# Nanobody substitutions at the surface of RsfS

The target was the ribosomal silencing factor RsfS from Chlorobiaceae, a member of a protein family that keeps ribosomal subunits from joining.

Target sequence: MKSEHESNEAMVQEIEESELLAQRIAELALEKKCEVVKILDVRGLTSITDFFVIATADSERKAKASADHILDELRTEEGERPLHVEGLDSQHWILLDYVDVVVHLFLPDERRFYDLESLWSDAPTTLVG

Starting nanobody (VHH): QVQLQESGGGLVQPGGSLRLSCAASGLTSGINLLSWYRQAPGKERELVATTLSFGIAIQYADSVKGRFTISRDNAKNTVSLQMNSLKPEDTAVYYCNLKSYRDDEPYDYWGQGTQVTVSS

Backbone model:
Amino acid sequence: MKSEHESNEAMVQEIEESELLAQRIAELALEKKCEVVKILDVRGLTSITDFFVIATADSERKAKASADHILDELRTEEGERPLHVEGLDSQHWILLDYVDVVVHLFLPDERRFYDLESLWSDAPTTLVG
Amino acid sequence: QVQLQESGGGLVQPGGSLRLSCAASGLTSGINLLSWYRQAPGKERELVATTLSFGIAIQYADSVKGRFTISRDNAKNTVSLQMNSLKPEDTAVYYCNLKSYRDDEPYDYWGQGTQVTVSS
Repeated sequence: MKSEHESNEAMVQEIEESELLAQRIAELALEKKCEVVKILDVRGLTSITDFFVIATADSERKAKASADHILDELRTEEGERPLHVEGLDSQHWILLDYVDVVVHLFLPDERRFYDLESLWSDAPTTLVG
Repeated sequence: QVQLQESGGGLVQPGGSLRLSCAASGLTSGINLLSWYRQAPGKERELVATTLSFGIAIQYADSVKGRFTISRDNAKNTVSLQMNSLKPEDTAVYYCNLKSYRDDEPYDYWGQGTQVTVSS
């Protein structure tokens, strides 16, 4: 009984860690004035990743600054480094792959064009700001 | 130049299986979405399955969950849709779709489609 109880607590802690990471990333995006910042819970959708964080930056400069802010703060605060980083050169769609959490920073037109939220419409979604 | 070519459609009995393939020539590195859609006569095109670059995330329509599996063959640069336990309502033209961003431009490519017919 004790070993089963401890295993359940460890499972709950792991789920909370990825959700806390997603929440922290959303906060960092809001600090850089990204808009329509959402967290998509994709855990139940046969995905490898637990959460998407999707945010809009209204300019290429803001998208780059927001990506750099997230990268720098997570490295400093959490020791987290992304597995993949894509889109820093174009700055219209930036993807930061933290394995359990994938960050998507879009310019407005690209967010509407790719429409990831419709593709993962079954995911519980939280609007953070 | 990206080109998509679907194959693997055909006539199959209820409960049978088919494997669709989408050969993506000119597929670039970077962020991409590869999806399967289908369209039955008189109905709107609907999403069946989608995958984000490197298999980071996969999504299925509720109607196909547990029966269909999307996968990538890295050696052949193809994306496949394994369709098991097929039902008459799965009858449709199936389309491969690629959305990607490269060279400061968005890309949205569609294949020509492959017919799947599930009937006795």

The site comprised target strands bearing Glu86, Trp93, Leu95 and Val102, a helical region bearing Glu110, Phe113, Tyr114, Leu116 and Leu119, and nearby loop residues including Trp120. Numbering is sequential along each chain and follows no antibody scheme.

All complexes were modelled, and all binding outcomes were predicted from them rather than measured. Each design was made from and compared with the baseline, the best design up to that point.

## CDR1 and CDR2 around the target tryptophans

Leu33Arg, in CDR1, was predicted to diminish binding. The leucine had rested against target Leu116, Leu119 and Trp120, whereas the variant could not be placed reliably. This hydrophobic patch probably offered little to offset burying a charge.

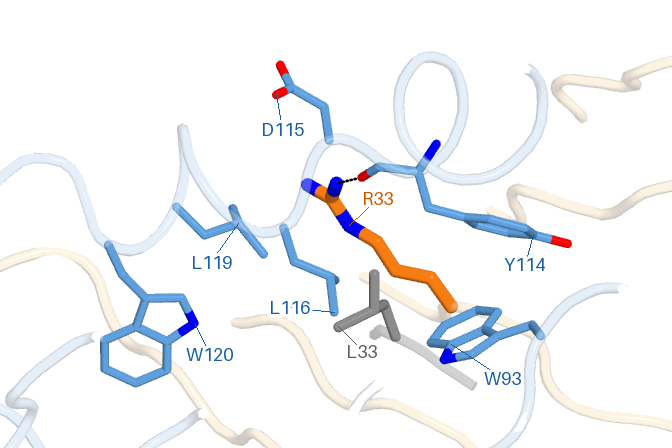
Leu33Arg near target Leu116, Leu119 and Trp120, with the old side chain gray, the new one orange and target residues blue. Throughout, dashed lines are the polar contacts of just the one model drawn; a bond that most other predictions lack is treated as absent in the text.

With Leu52Arg in CDR2, the predicted effect was strongly negative. Leu52 had packed against target Trp93, and no dependable binding mode emerged for the variant. A long, charged side chain presumably fitted poorly in this largely nonpolar space.

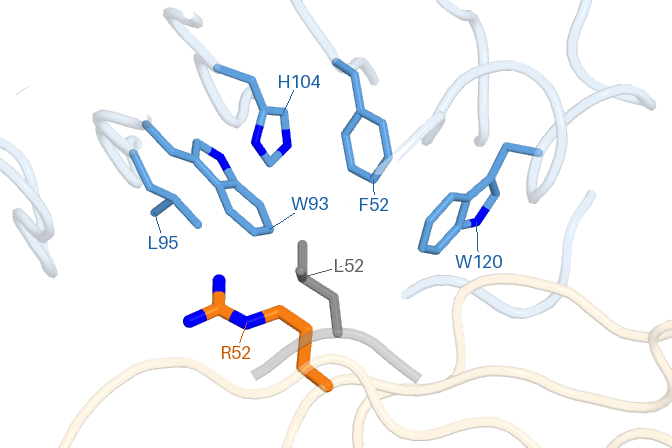
Leu52Arg overlaid on the earlier pose, near target Phe52, Trp93 and Trp120.

A design combining Thr50Asp, Asp104Glu and Tyr107Trp was predicted to bind far more weakly, and its position on the target was uncertain. Thr50 had contacted target Trp120, while the two CDR3 residues had only grazed the surface. A carboxylate beside the indole ring was a plausible liability, but was not tested alone.

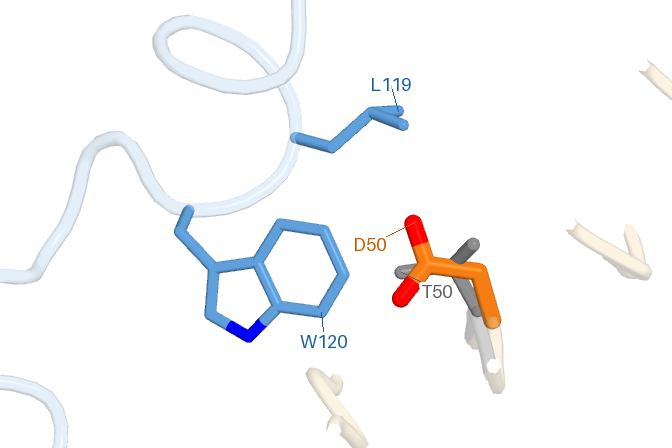
Thr50Asp overlaid on the earlier pose, beside target Leu119 and Trp120.

Ile31Leu, in CDR1, was predicted to boost binding and became the baseline. Both isomers contacted target Glu86, Trp93 and Leu95, so the different branching may have reseated the nanobody. Binder Phe54 gained contact with target Glu86, and binder Tyr101 with target Phe113. Binder Leu47 and Thr50 left target Leu119 and Trp120, respectively, and binder Ser100 lost a backbone hydrogen bond to target Tyr114.

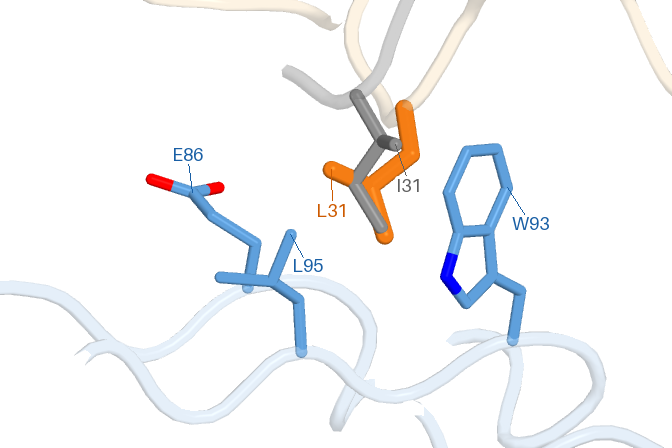
Ile31Leu against target Glu86, Trp93 and Leu95.

## CDR3 at the helical region and CDR2 across the strands

Thr50Met, Ile58Asn and Tyr101Trp together had a neutral predicted effect and were not kept. Met50 reached target Trp120 as well as Leu119, while position 58 stayed peripheral. Trp101 preserved the tyrosine's packing on target Glu110, Phe113 and Tyr114, adding contact with Asp109 and a hydrogen bond to Glu110. The extra contacts brought no net advantage.

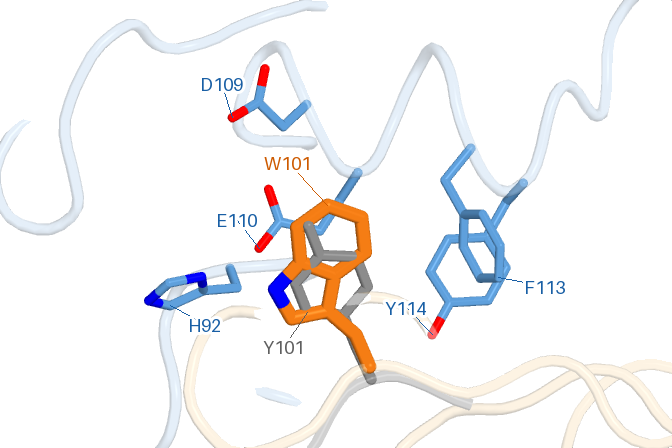
Tyr101Trp beside target Asp109, Glu110, Phe113 and Tyr114.

Tyr101Arg alone also left predicted binding about the same, and the baseline stood. Arginine gave up target Phe113 and Tyr114 but contacted His92 and formed a salt bridge with Glu110. Charge pairing at this acidic edge apparently made up for the lost aromatic packing.

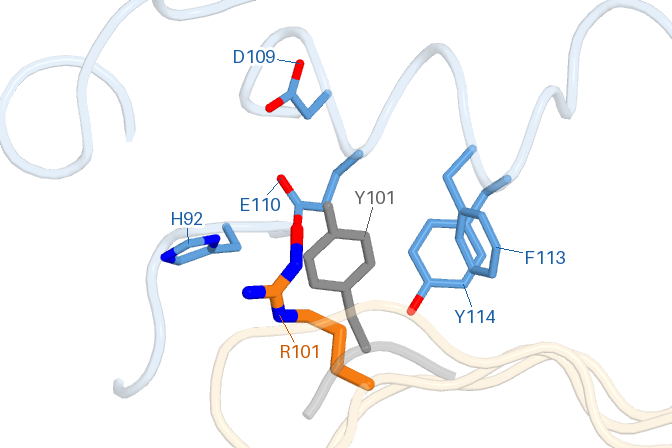
Tyr101Arg among target His92, Glu110, Phe113 and Tyr114.

The combination of Thr50Asn, Phe54Gly and Asp104Gly was predicted to diminish binding sharply and yielded no trustworthy complex. The original residues had contacted target Leu119, packed on Glu86 and hydrogen-bonded to His92, respectively. Two side chains were removed and a third became more polar, so no single cause could be assigned.

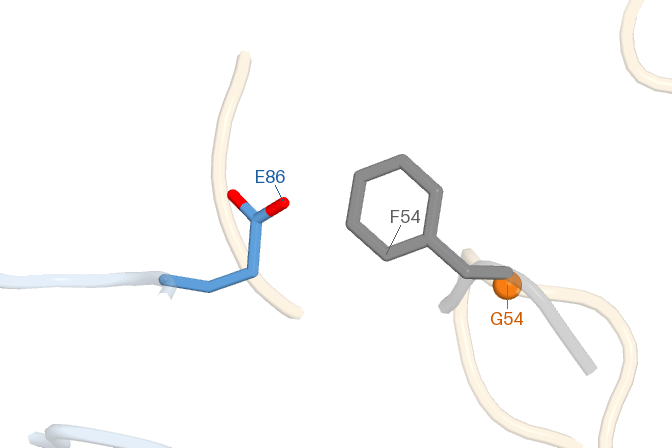
Phe54Gly overlaid on the earlier pose, beside target Glu86.

Ile56Asp, Ile58Trp and Asp104Ala produced little predicted change and were set aside. Position 56 lost its hydrophobic contacts with target Leu95 and Val102, and Ala104 could not keep the hydrogen bond to target His92. Trp58, however, lay against target Ile48, His104 and Leu116, and its large ring may have compensated.

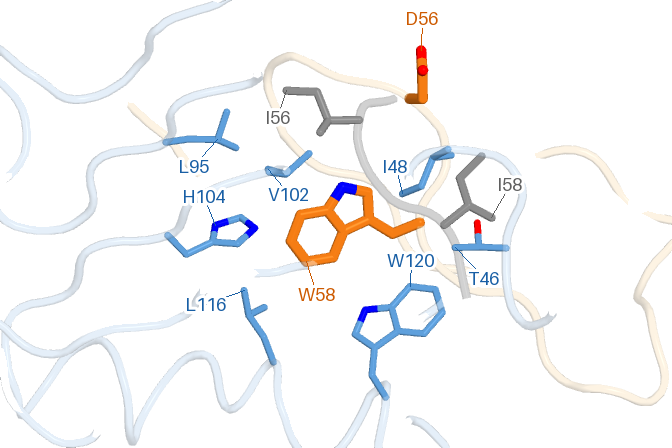
Ile58Trp and Ile56Asp near target Ile48, Leu95, Val102, His104 and Leu116.

The design carrying Ile58Thr, Tyr101Phe and Pro106Gly was predicted to bind more tightly and became the baseline. Without the hydroxyl, Phe101 kept the tyrosine's contacts, including the backbone hydrogen bond to target Tyr114, and also reached Asp109. Thr58 remained marginal, Gly106 largely relinquished target Phe113, and binder Leu52 gained target Trp120. The individual contributions were not separable.

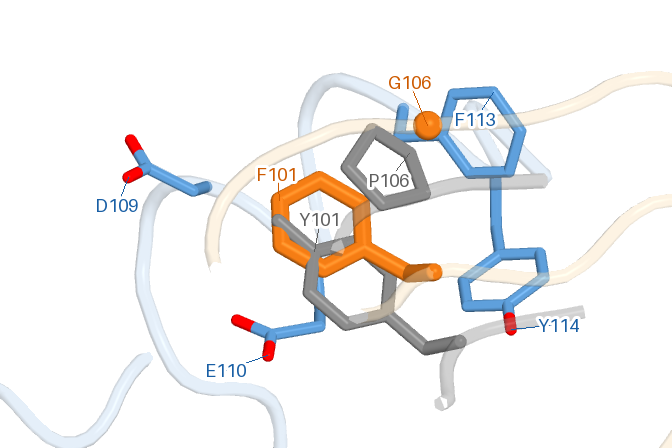
Tyr101Phe and Pro106Gly beside target Asp109, Glu110, Phe113 and Tyr114.

For Leu52Ile, Ala57Gly and Ser100Thr, the predicted effect was positive, and all three entered the baseline. Ile52 contacted target Trp93, Leu116 and Trp120, where leucine had engaged only Trp120. Gly57 loosened contact with target Phe52 and Trp120, and position 100 still only brushed the helical region. The broader packing of Ile52 offered a plausible, though unisolated, explanation.

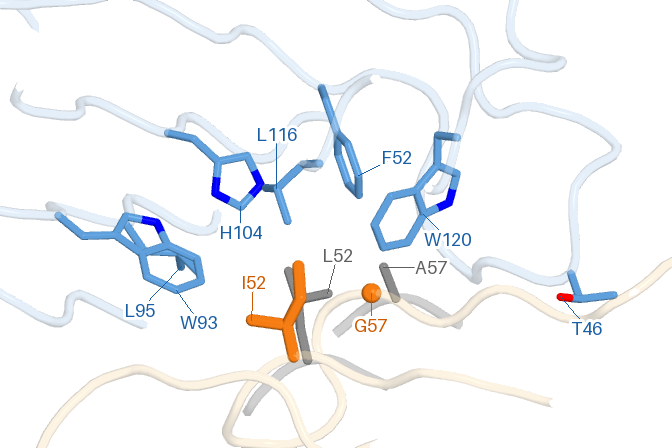
Leu52Ile and Ala57Gly near target Phe52, Trp93, Leu116 and Trp120.

## Contacts around target Tyr114

Leu33Met was predicted to diminish binding. Methionine retained the leucine's contacts with target Tyr114 and Leu116, but binder Ile52 lost target Leu116 and Trp120. Binder Ile56 reached target Asp97, and binder Asp62 moved away from the like-charged target Asp122. The longer, unbranched side chain may have disturbed the neighboring hydrophobic packing.

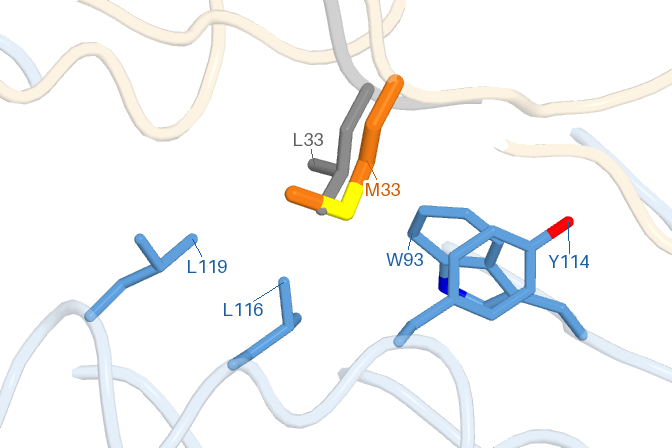
Leu33Met near target Trp93, Tyr114, Leu116 and Leu119.

With Gly57Ala, Thr58Val and Phe101Tyr, the nanobody was predicted to bind more weakly. Ala57 regained target Phe52 and Trp120, Val58 made a backbone hydrogen bond to target Thr46, and Tyr101 matched the contacts of phenylalanine. These contacts did not account for the decline.

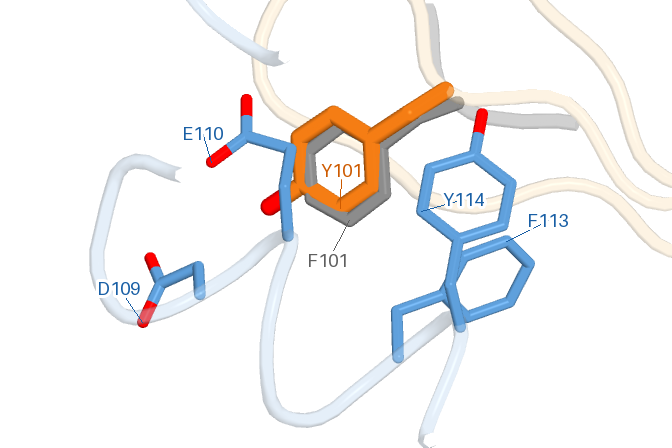
Phe101Tyr beside target Asp109, Glu110, Phe113 and Tyr114.

Leu31Gly, Lys99Arg and Phe101Ile had a strongly negative predicted effect. Gly31 abandoned target Glu86, Trp93 and Leu95 for a backbone hydrogen bond to Tyr114. Arg99 lost packing on target Tyr114 but hydrogen-bonded to the Phe113 backbone, and Ile101 no longer reached target Asp109. Binder Thr58 gained a backbone hydrogen bond to target Thr46. The new bonds probably could not replace the lost packing.

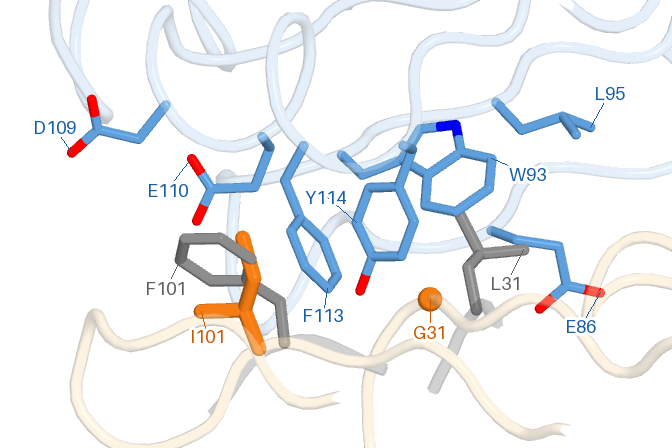
Phe101Ile and Leu31Gly with target Glu86, Trp93, Leu95, Phe113 and Tyr114.

Ile56Leu, Gly57Tyr and Phe101Tyr were together predicted to diminish binding. Leu56 ceded target Leu95 and Val102 to Tyr57, which also contacted Ile48 and hydrogen-bonded to Asp97. Tyr101 kept the existing contacts, and binder Leu33 gained target Trp93 and Leu119. Rearranging CDR2 may have carried a cost that the contacts did not reveal.

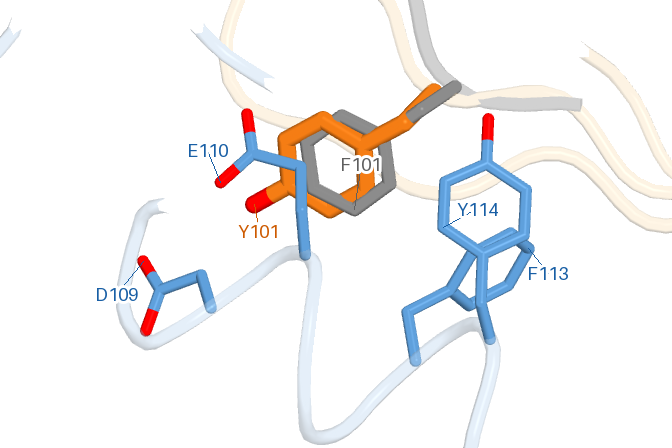
Phe101Tyr against target Asp109, Glu110, Phe113 and Tyr114.

A design with Ile52Leu, Phe101Tyr and Asp108Glu was predicted to bind much more weakly. Leu52 lost target Trp120, Tyr101 lost target Asp109, and Glu108 made no lasting contact. Binder Leu33 shifted from target Tyr114 and Leu116 to Leu119, while binder Ile56 gained target Asp97. As with Leu33Met, the changes suggested that packing at binder positions 33 and 52 was coupled.

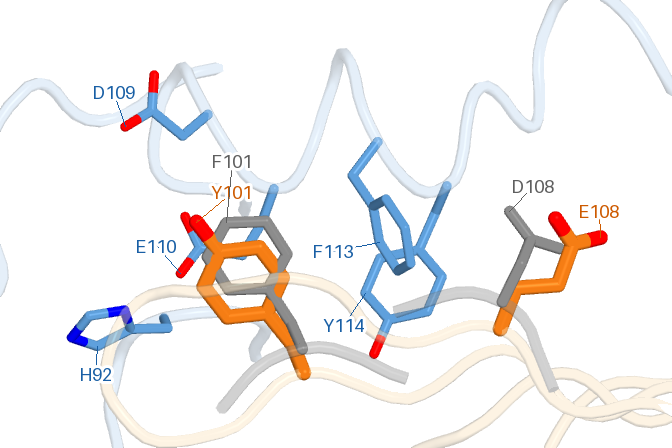
Phe101Tyr and Asp108Glu near target His92, Asp109, Glu110 and Phe113.

The predicted effect of Asn32Tyr, Thr100Gly and Tyr107Arg was negative. Positions 32 and 100 stayed marginal, while the previously peripheral position 107 formed a salt bridge with target Glu110 and packed on Phe113. Binder Asp108 also reached target Phe113, and binder Leu33 reached Leu119. However, binder Phe101 lost target Asp109, Glu110 and Phe113, suggesting that the new contacts displaced more useful ones.

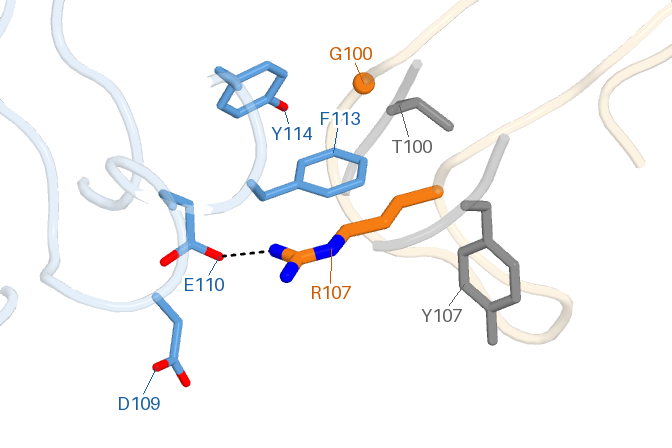
Tyr107Arg and Thr100Gly beside target Glu110, Phe113 and Tyr114.

Leu33Ile left predicted binding essentially unchanged and was not adopted. Isoleucine kept target Tyr114 and exchanged Leu116 for Trp93 and Leu119, while binder Ile56 gained target Asp97. Either branched isomer appeared to suit this hydrophobic patch.

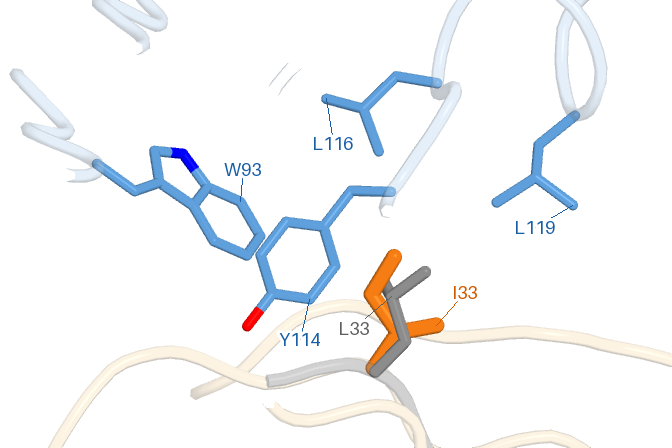
Leu33Ile among target Trp93, Tyr114, Leu116 and Leu119.

## The complete interface

The best design carried Ile31Leu, Leu52Ile, Ala57Gly, Ile58Thr, Ser100Thr, Tyr101Phe and Pro106Gly. It was predicted to bind far more tightly than the starting nanobody, and its interface was modelled with confidence.

Final sequence: QVQLQESGGGLVQPGGSLRLSCAASGLTSGLNLLSWYRQAPGKERELVATTISFGIGTQYADSVKGRFTISRDNAKNTVSLQMNSLKPEDTAVYYCNLKTFRDDEGYDYWGQGTQVTVSS

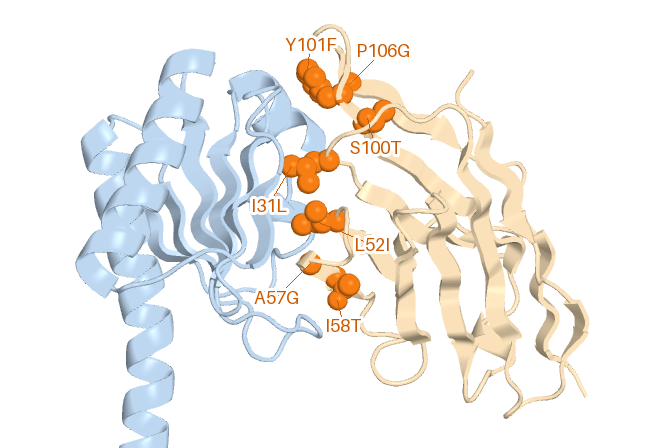
The final complex, with the target pale blue, the binder pale orange and side chains that differ from the start shown as orange spheres.

The predictions favored branched hydrophobic side chains at the center of the site: binder Leu31 on target Glu86, Trp93 and Leu95, leucine or isoleucine at binder position 33 beside target Tyr114, and binder Ile52 spanning target Trp93, Leu116 and Trp120. Around these, binder Phe54 covered target Glu86, binder Ile56 met target Leu95 and Val102, and binder Thr50 and Gln59 engaged target Leu119 and Trp120.

Target Phe113 and Tyr114 were covered by binder Lys99 and Phe101. Phenylalanine at 101 was favored only in combination with other substitutions, and all three designs restoring tyrosine were predicted to bind more weakly, though each carried further changes. Arginine there was an even trade for tyrosine.

The predictions argued against arginine at binder positions 33 and 52 and methionine at 33. Less directly, they disfavored aspartate or asparagine at 50 and glycine at 31 or 54. Added hydrogen bonds and salt bridges brought no predicted gain when they came at the expense of hydrophobic packing.